User: A lone tyrosine sits near the end of a helix in this site on citrate lyase subunit gamma, beside a loop containing a glycine. What does a nanobody need to fit there?

The target sequence is MIEAGTHEKGDVFVSIEEGKREVIVKSKLERLYGDAIRETVEEVTRGIEAKIVVEDLGALDWVLRARLEAAIRKYGGEKI

The starting nanobody is EVQLVESGGGLVQAGGSLRLSCVASGIIIDGYPLAWYRQPPGNERDWVATIIGKKIKYADSVKGRFTVSRDNAKNTLYLQMNSLEPEDTATYYCWDIWNHIWGQGTLVTVSS

Backbone model:
């Protein structure tokens, strides 16, 4: 399992696990921003055919994108 | 200013082979996350294969028949397609996973 980010307020925790592509978004602001977060995750992770879990604790868009990028780099074998 | 240019498509008989090329500019392809997709006539783009670092994953429909490789000196991603079937007929696209850039596509037609 590949992980990036934290479970702290204003952050997002991203995990990537081998398997069929599945995008799971868990956001404390699900009703307000869940669709927007899900759209961003689908866009950023297109081509990553794995199980992707995003646990959002109020992250701004640029934080979300940064954590997704970090997770994808680790998934590809980059040591951070 | 990232650009991906696919080539190598054409008409081939069922059971034949083709090698597609995706020449990249504006990125260094070594280790770079890229994917192949294809769009059959009248359908959506379907995932074919992904290469990221040393990982290579294939769609079930192409496993054992298609092979992805890189030539870092030529900054080029390849898709070797063997044992082609009429169902493989599509426009094939290279996808830049980081920058979200598509190439223009190259048409592969497999006749029975």

Expert: Every structure and outcome here is computed rather than measured, with each effect judged by comparing predicted interfaces. Numbering runs sequentially along each chain, not by an antibody scheme.

At the start, the binder's framework, CDR2 and CDR3 meet the target loop around Gly47, while both CDRs also touch the helix carrying Ile72 and Tyr75. Each step edits the baseline, the best design so far, and is compared with it.

User: Does arginine in place of Lys57, with leucine in place of Trp98, strengthen binding to the target?

Expert: No, predicted binding stays about the same, so the baseline stands. In CDR2, Arg57 keeps the hydrogen bonds to the backbone of target Gly19 and Glu49 but loses the salt bridge to Glu18. In CDR3, the smaller Leu98 still rests on target Ile72 and Arg73 but misses Glu69. New contacts from binder Lys55 may compensate.

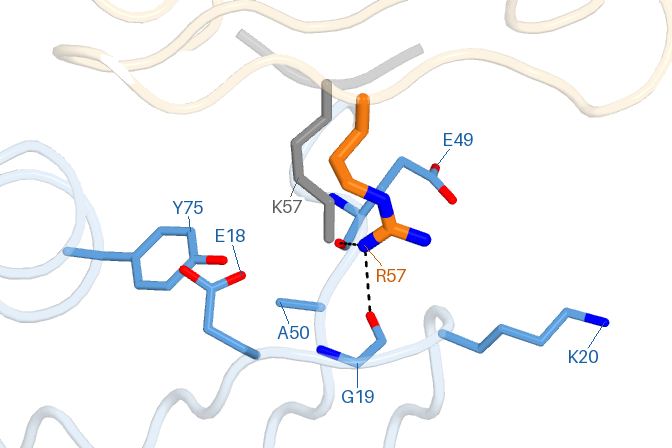
Arginine (orange) in place of Lys57 (gray), with target residues including Glu18, Gly19 and Glu49 in blue. Each close-up shows one of several predicted models, with close polar atoms joined by dashes; some don't hold up in repeat predictions, and the text doesn't count them.

User: Indicate whether arginine in place of Lys57, with phenylalanine in place of Ile97, raises, lowers or preserves binding.

Expert: It lowers predicted binding sharply. Ile97 in CDR3 lies against target Gly47 and Ile48, where an aromatic ring may be too bulky. Since Arg57 is tolerated in the previous step, phenylalanine is the likelier cause, but there is no reliable pose to check.

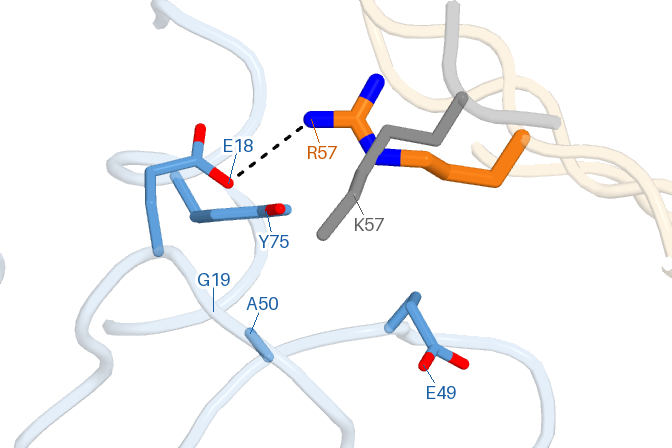
Arginine in place of Lys57, near target Glu18, Gly19 and Glu49.

User: Rate histidine in place of Thr50, together with arginine in place of Lys57.

Expert: Beneficial, the predictions suggest, and both edits enter the baseline. Thr50 in CDR2 only hydrogen-bonds to the backbone of target Gly47, whereas His50 bonds to that of Glu49 and lies against Ile48 and Glu49. Arg57 touches target Gly19 without the Glu18 salt bridge. The ring's added packing plausibly helps, though it is not tested alone.

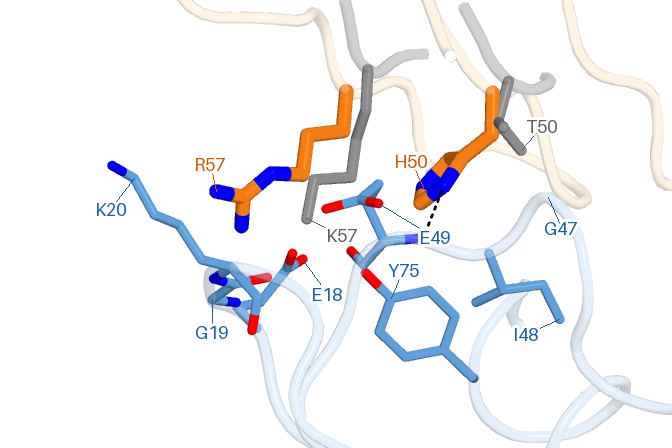
Histidine in place of Thr50 and arginine in place of Lys57, near target Gly19, Ile48 and Glu49.

User: Does glutamate in place of Lys54, with threonine in place of Ile97, strengthen binding?

Expert: No, predicted binding gets much weaker. Glu54 in CDR2 keeps the backbone-to-backbone hydrogen bond with target Gly76, and Thr97 still touches target Ile48, though not Gly47. The cost may come from a hydroxyl against that nonpolar side chain, from the charge reversal, or both.

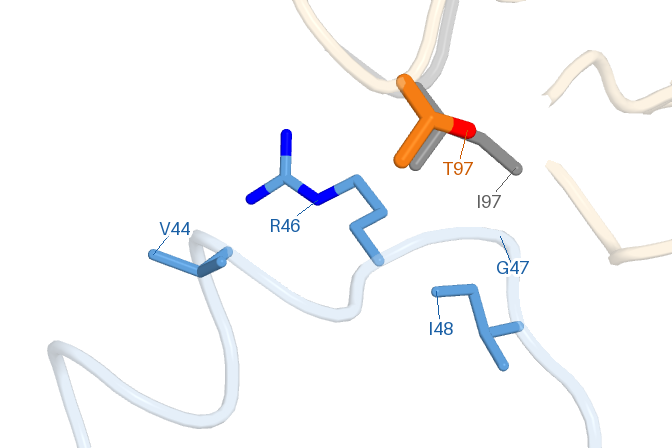
Threonine in place of Ile97, beside target Gly47 and Ile48.

User: Does alanine in place of Arg57, with valine in place of Ile97, raise, lower or preserve binding?

Expert: It raises predicted binding, and both edits carry forward. Ala57 gives up the contact with target Gly19, Val97 keeps target Ile48 but not Gly47, and binder Ala35 now meets that glycine. These contacts do not clearly explain the gain, but a long, charged side chain at binder position 57 appears dispensable.

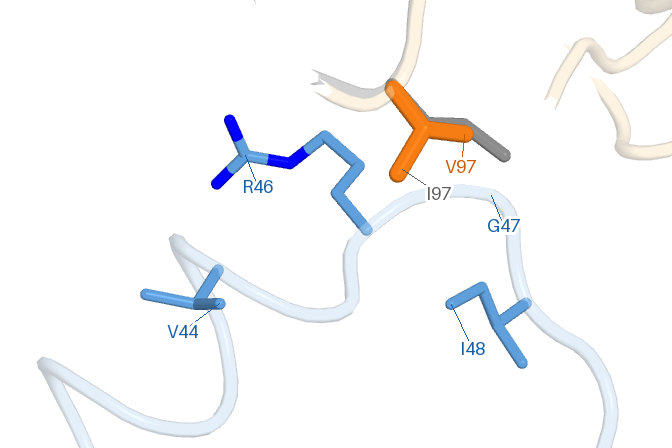
Valine in place of Ile97, beside target Gly47 and Ile48.

User: Rate tryptophan in place of His50, with tyrosine in place of Trp95.

Expert: Very harmful, by prediction, and the variant cannot be placed with confidence. In the baseline, His50 meets target Ile48 and Glu49, while Trp95 in CDR3 leans on target Arg46 and bonds to its backbone. Resizing both rings may spoil the fit around this loop.

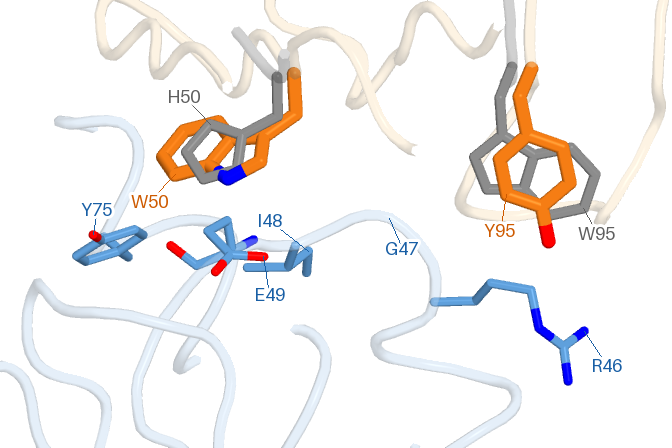
Tryptophan in place of His50 and tyrosine in place of Trp95, around target Arg46 to Glu49.

User: Does leucine in place of Trp98, with proline in place of His100, strengthen binding?

Expert: No, modelled binding gets weaker. Leu98 retains the contacts with target Glu69, Ile72 and Arg73, but Pro100 in CDR3 loses histidine's packing and hydrogen bond at target Glu43. Proline has no donor to replace that bond. Binder Lys55 also loses its salt bridge to target Glu18, so the cost may be spread out.

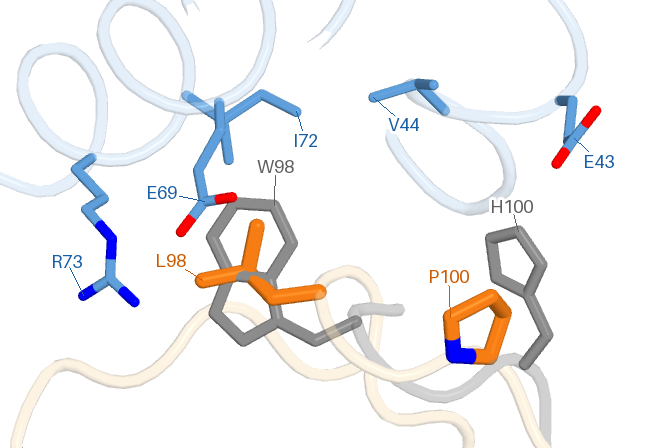
Leucine in place of Trp98 and proline in place of His100, near target Glu43, Ile72 and Arg73.

User: Indicate whether valine in place of Ile52, with glutamate in place of Gly53, raises, lowers or preserves binding.

Expert: It greatly lowers expected binding, leaving no dependable pose. In the baseline's CDR2, Ile52 sits against target Ile48 and Tyr75, and Gly53 just grazes target Gly76. There may be little room for a side chain at that helix end, though the shorter valine could contribute.

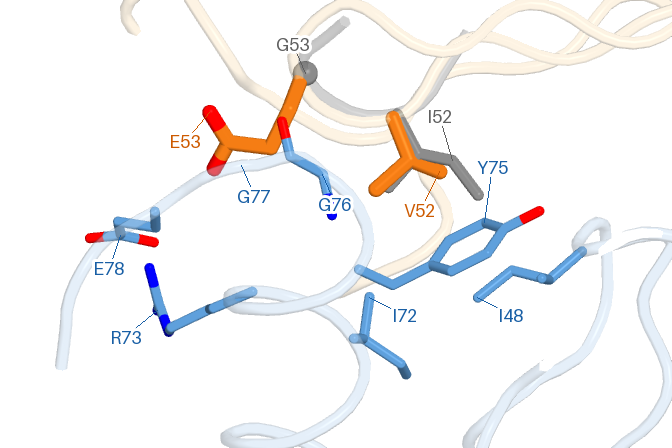
Valine in place of Ile52 and glutamate in place of Gly53, overlaid on the earlier pose near target Tyr75 and Gly76.

User: Rate valine in place of Ile52, with glutamate in place of Trp95.

Expert: Very harmful, according to the predictions. Val52 still reaches target Ile48 and Tyr75, and Glu95 forms a salt bridge with target Arg46. That charge pair may be a poor substitute for tryptophan's broad surface and its bond to the backbone, although neither edit is isolated.

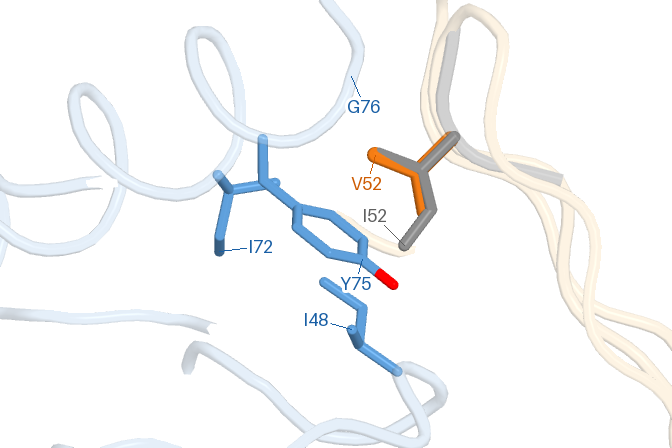
Valine in place of Ile52, near target Ile48, Ile72 and Tyr75.

User: Does threonine in place of His50, with glycine in place of Lys54, strengthen binding?

Expert: No, computed binding gets far weaker. Thr50 trades target Ile48 and Glu49 for Gly47, which loses contacts with binder Ala35, Tyr37 and Trp47. Gly54 drops the backbone bond to target Gly76, perhaps because glycine loosens the CDR2 turn.

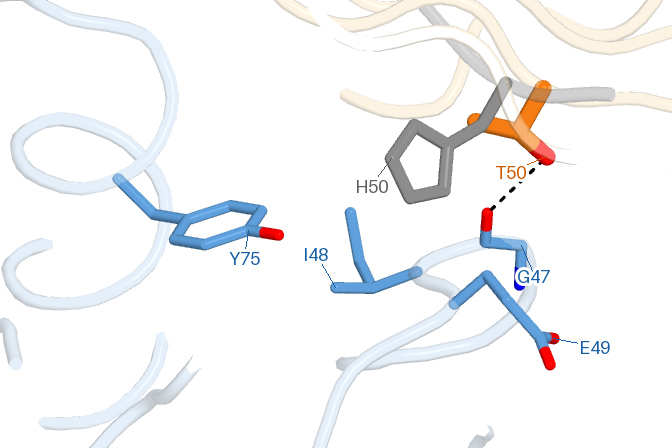
Threonine in place of His50, beside target Gly47, Ile48 and Glu49.

User: Does asparagine in place of His50, with leucine in place of Lys54, raise, lower or preserve binding?

Expert: It lowers predicted binding. Both new residues keep their hydrogen bonds to the target backbone, at Glu49 and Gly76 respectively, but Asn50 lacks histidine's packing against target Ile48 and Glu49. The ring may therefore matter beyond its hydrogen bond, as may lysine's charge.

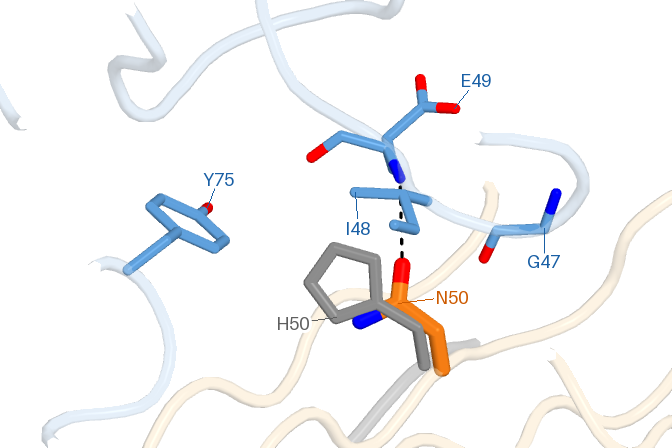
Asparagine in place of His50, beside target Ile48 and Glu49.

User: Rate glycine in place of His50, with threonine in place of Val97.

Expert: Very harmful, the predictions indicate, and no trustworthy pose emerges. Both original residues touch target Ile48. Glycine removes one side chain and threonine makes the other polar, which would plausibly leave that isoleucine poorly covered.

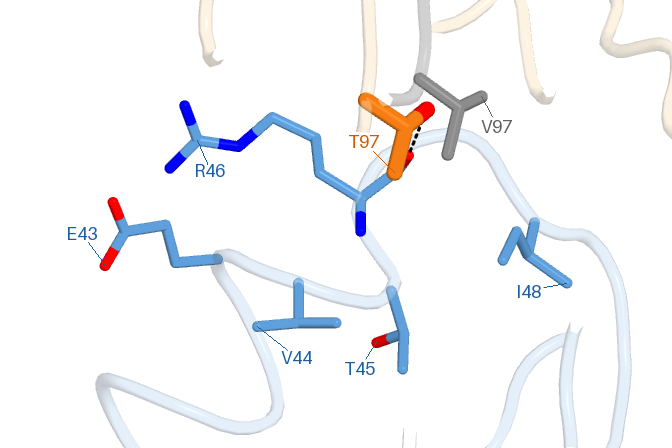
Threonine in place of Val97, near target Val44 and Ile48.

User: Does asparagine in place of Lys54, with methionine in place of Val97, strengthen binding?

Expert: No, binding is predicted to weaken. Asn54 keeps the backbone bond to target Gly76, and the longer Met97 reaches target Gly47 as well as Ile48. However, binder Ala35 leaves that glycine, and binder Lys55 loses its salt bridge to target Glu18. Those losses may outweigh the added reach.

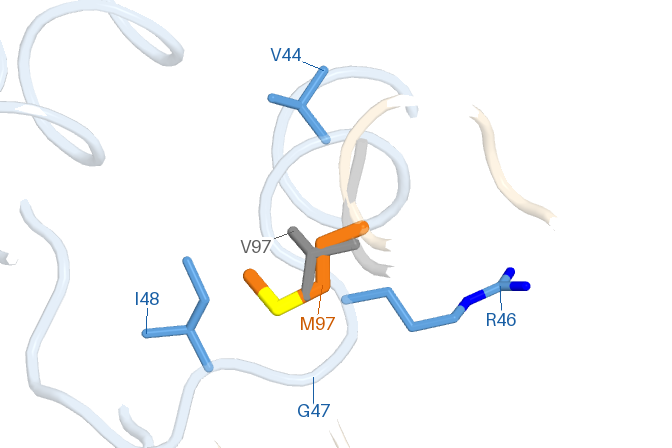
Methionine in place of Val97, beside target Gly47 and Ile48.

User: Indicate whether asparagine in place of His50, with tyrosine in place of Trp98, raises, lowers or preserves binding.

Expert: It lowers modelled binding substantially. Asn50 bonds to the backbone of target Gly47 but leaves Ile48 and Glu49, while Tyr98 keeps target Ile72 and Arg73 but misses Glu69. Binder Lys54 also loses its bond to target Gly76. Thinner packing on both loop and helix is a plausible cause.

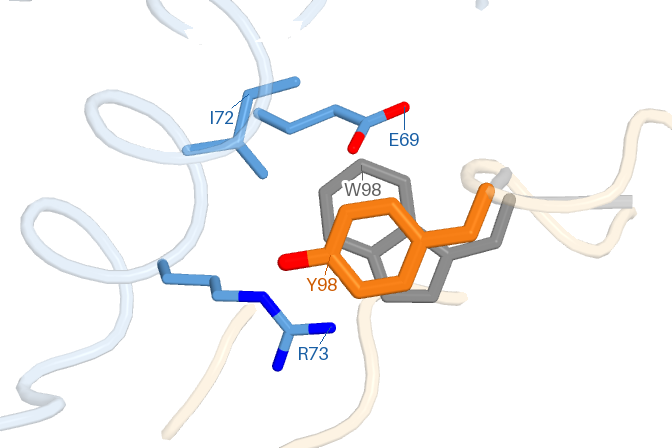
Tyrosine in place of Trp98, near target Glu69, Ile72 and Arg73.

User: Rate leucine in place of both Ile52 and Gly53.

Expert: Very harmful, as modelled, with no convincing placement on the target. Leu52 changes the branching of a side chain that fits against target Ile48 and Tyr75, and Leu53 adds bulk beside target Gly76. Glutamate at binder position 53 also accompanies a large drop, which suggests crowding, but both variants alter Ile52 too.

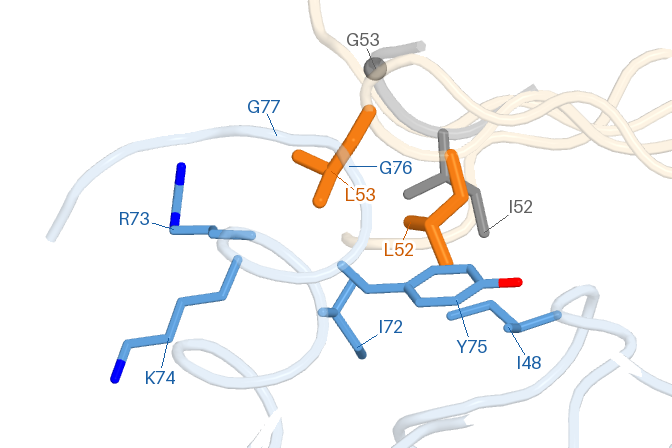
Leucine in place of Ile52 and Gly53, overlaid on the earlier pose near target Ile48, Tyr75 and Gly76.

User: Does tyrosine in place of Pro33, with arginine in place of His100, strengthen binding?

Expert: Yes, it strengthens predicted binding, and both edits join the baseline. Pro33 in CDR1 has no lasting target contact, whereas Tyr33 lies against target Val44 and Ile72 and hydrogen-bonds to the Val44 backbone. Arg100 replaces histidine's bond to the backbone of target Glu43 with a salt bridge to its side chain, and rests against target Arg65 despite their like charges.

The pose shifts, so that binder His50 bonds to the backbone of target Arg46, while binder Ala35 and Tyr37 leave target Gly47. Either edit, or the shift itself, could supply the gain.

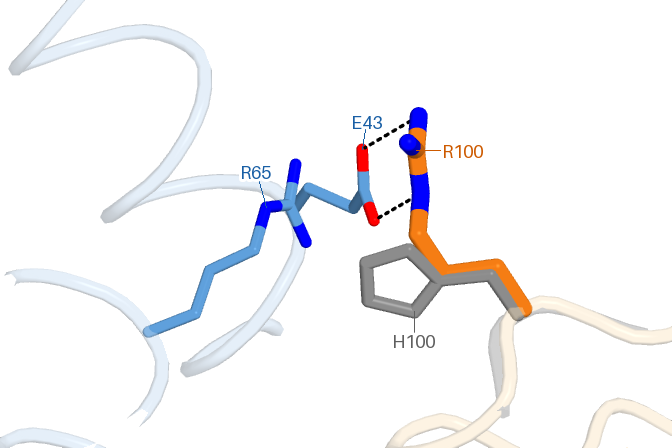
Arginine in place of His100, near target Glu43 and Arg65, with the old binder overlaid on the new pose.

User: Does arginine in place of Gly53, with glycine in place of Arg100, raise, lower or preserve binding?

Expert: It lowers predicted binding steeply, and the pose becomes uncertain. Gly100 cannot form the salt bridge to target Glu43 or cover Arg65, while Arg53 puts a long side chain where glycine only brushes target Gly76. Either could be responsible.

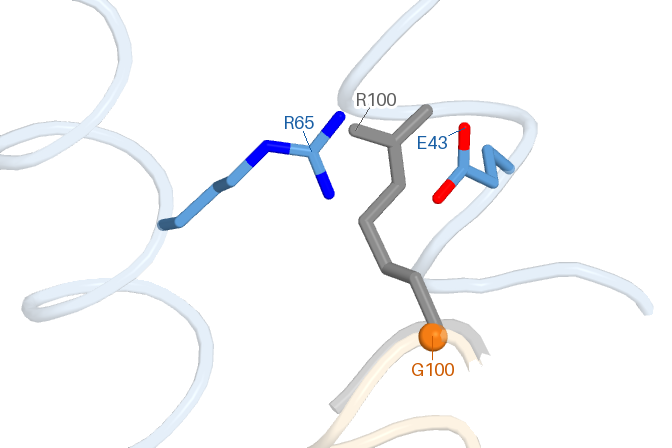
Glycine in place of Arg100, overlaid on the earlier pose near target Glu43 and Arg65.

User: Rate tyrosine in place of His50, with proline in place of Arg100.

Expert: Very harmful, by prediction, with no reliable structure to inspect. His50 fits along target Arg46, Gly47 and Ile48, where a larger ring may crowd the loop. Proline cannot pair with target Glu43 and may also bend CDR3.

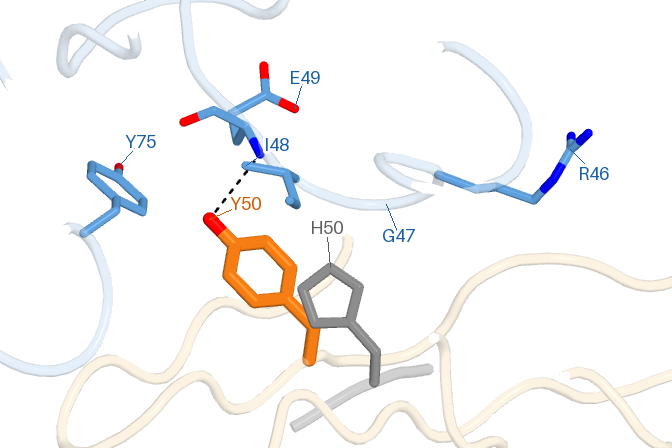
Tyrosine in place of His50, beside target Arg46, Gly47 and Ile48.

User: Which design comes out best overall?

Expert: The one carrying Tyr33, His50, Ala57, Val97 and Arg100. Its interface is confidently modelled, and its predicted binding is far better than the starting nanobody's.

Its sequence is EVQLVESGGGLVQAGGSLRLSCVASGIIIDGYYLAWYRQPPGNERDWVAHIIGKKIAYADSVKGRFTVSRDNAKNTLYLQMNSLEPEDTATYYCWDVWNRIWGQGTLVTVSS

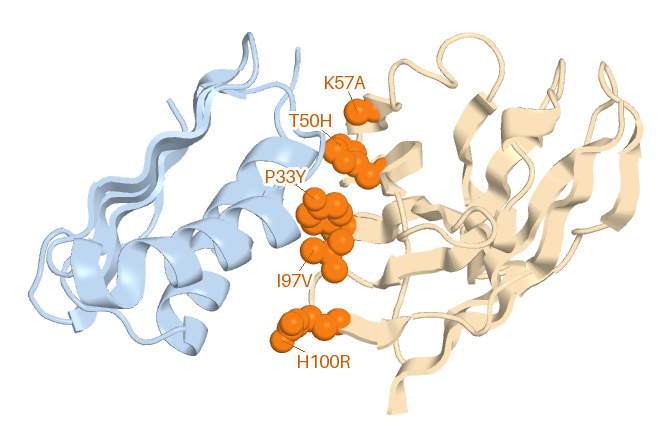
The final complex, with the target pale blue, the binder pale orange and side chains that differ from the start as orange spheres.

User: What does this target want from a binder?

Expert: The predictions favor close packing over target Val44, Ile48, Ile72 and Tyr75, secured by hydrogen bonds to exposed backbone. On the binder, Tyr33 and His50 offer rings that both pack and bond, Ile52 and a compact Val97 provide nonpolar cover, and Trp98 spreads along the helix. Binder Lys54 bonds through its backbone to target Gly76, while the positive Lys55 and Arg100 pair with target Glu18 and Glu43 respectively. Binder position 57 can stay small.

Because the edits come in pairs, advice on any single binder position is an inference. With that limit, the predictions favor keeping Gly53 and Trp95, and avoiding larger rings or smaller side chains at 50, polar or bulky residues at 97, and proline or glycine at 100.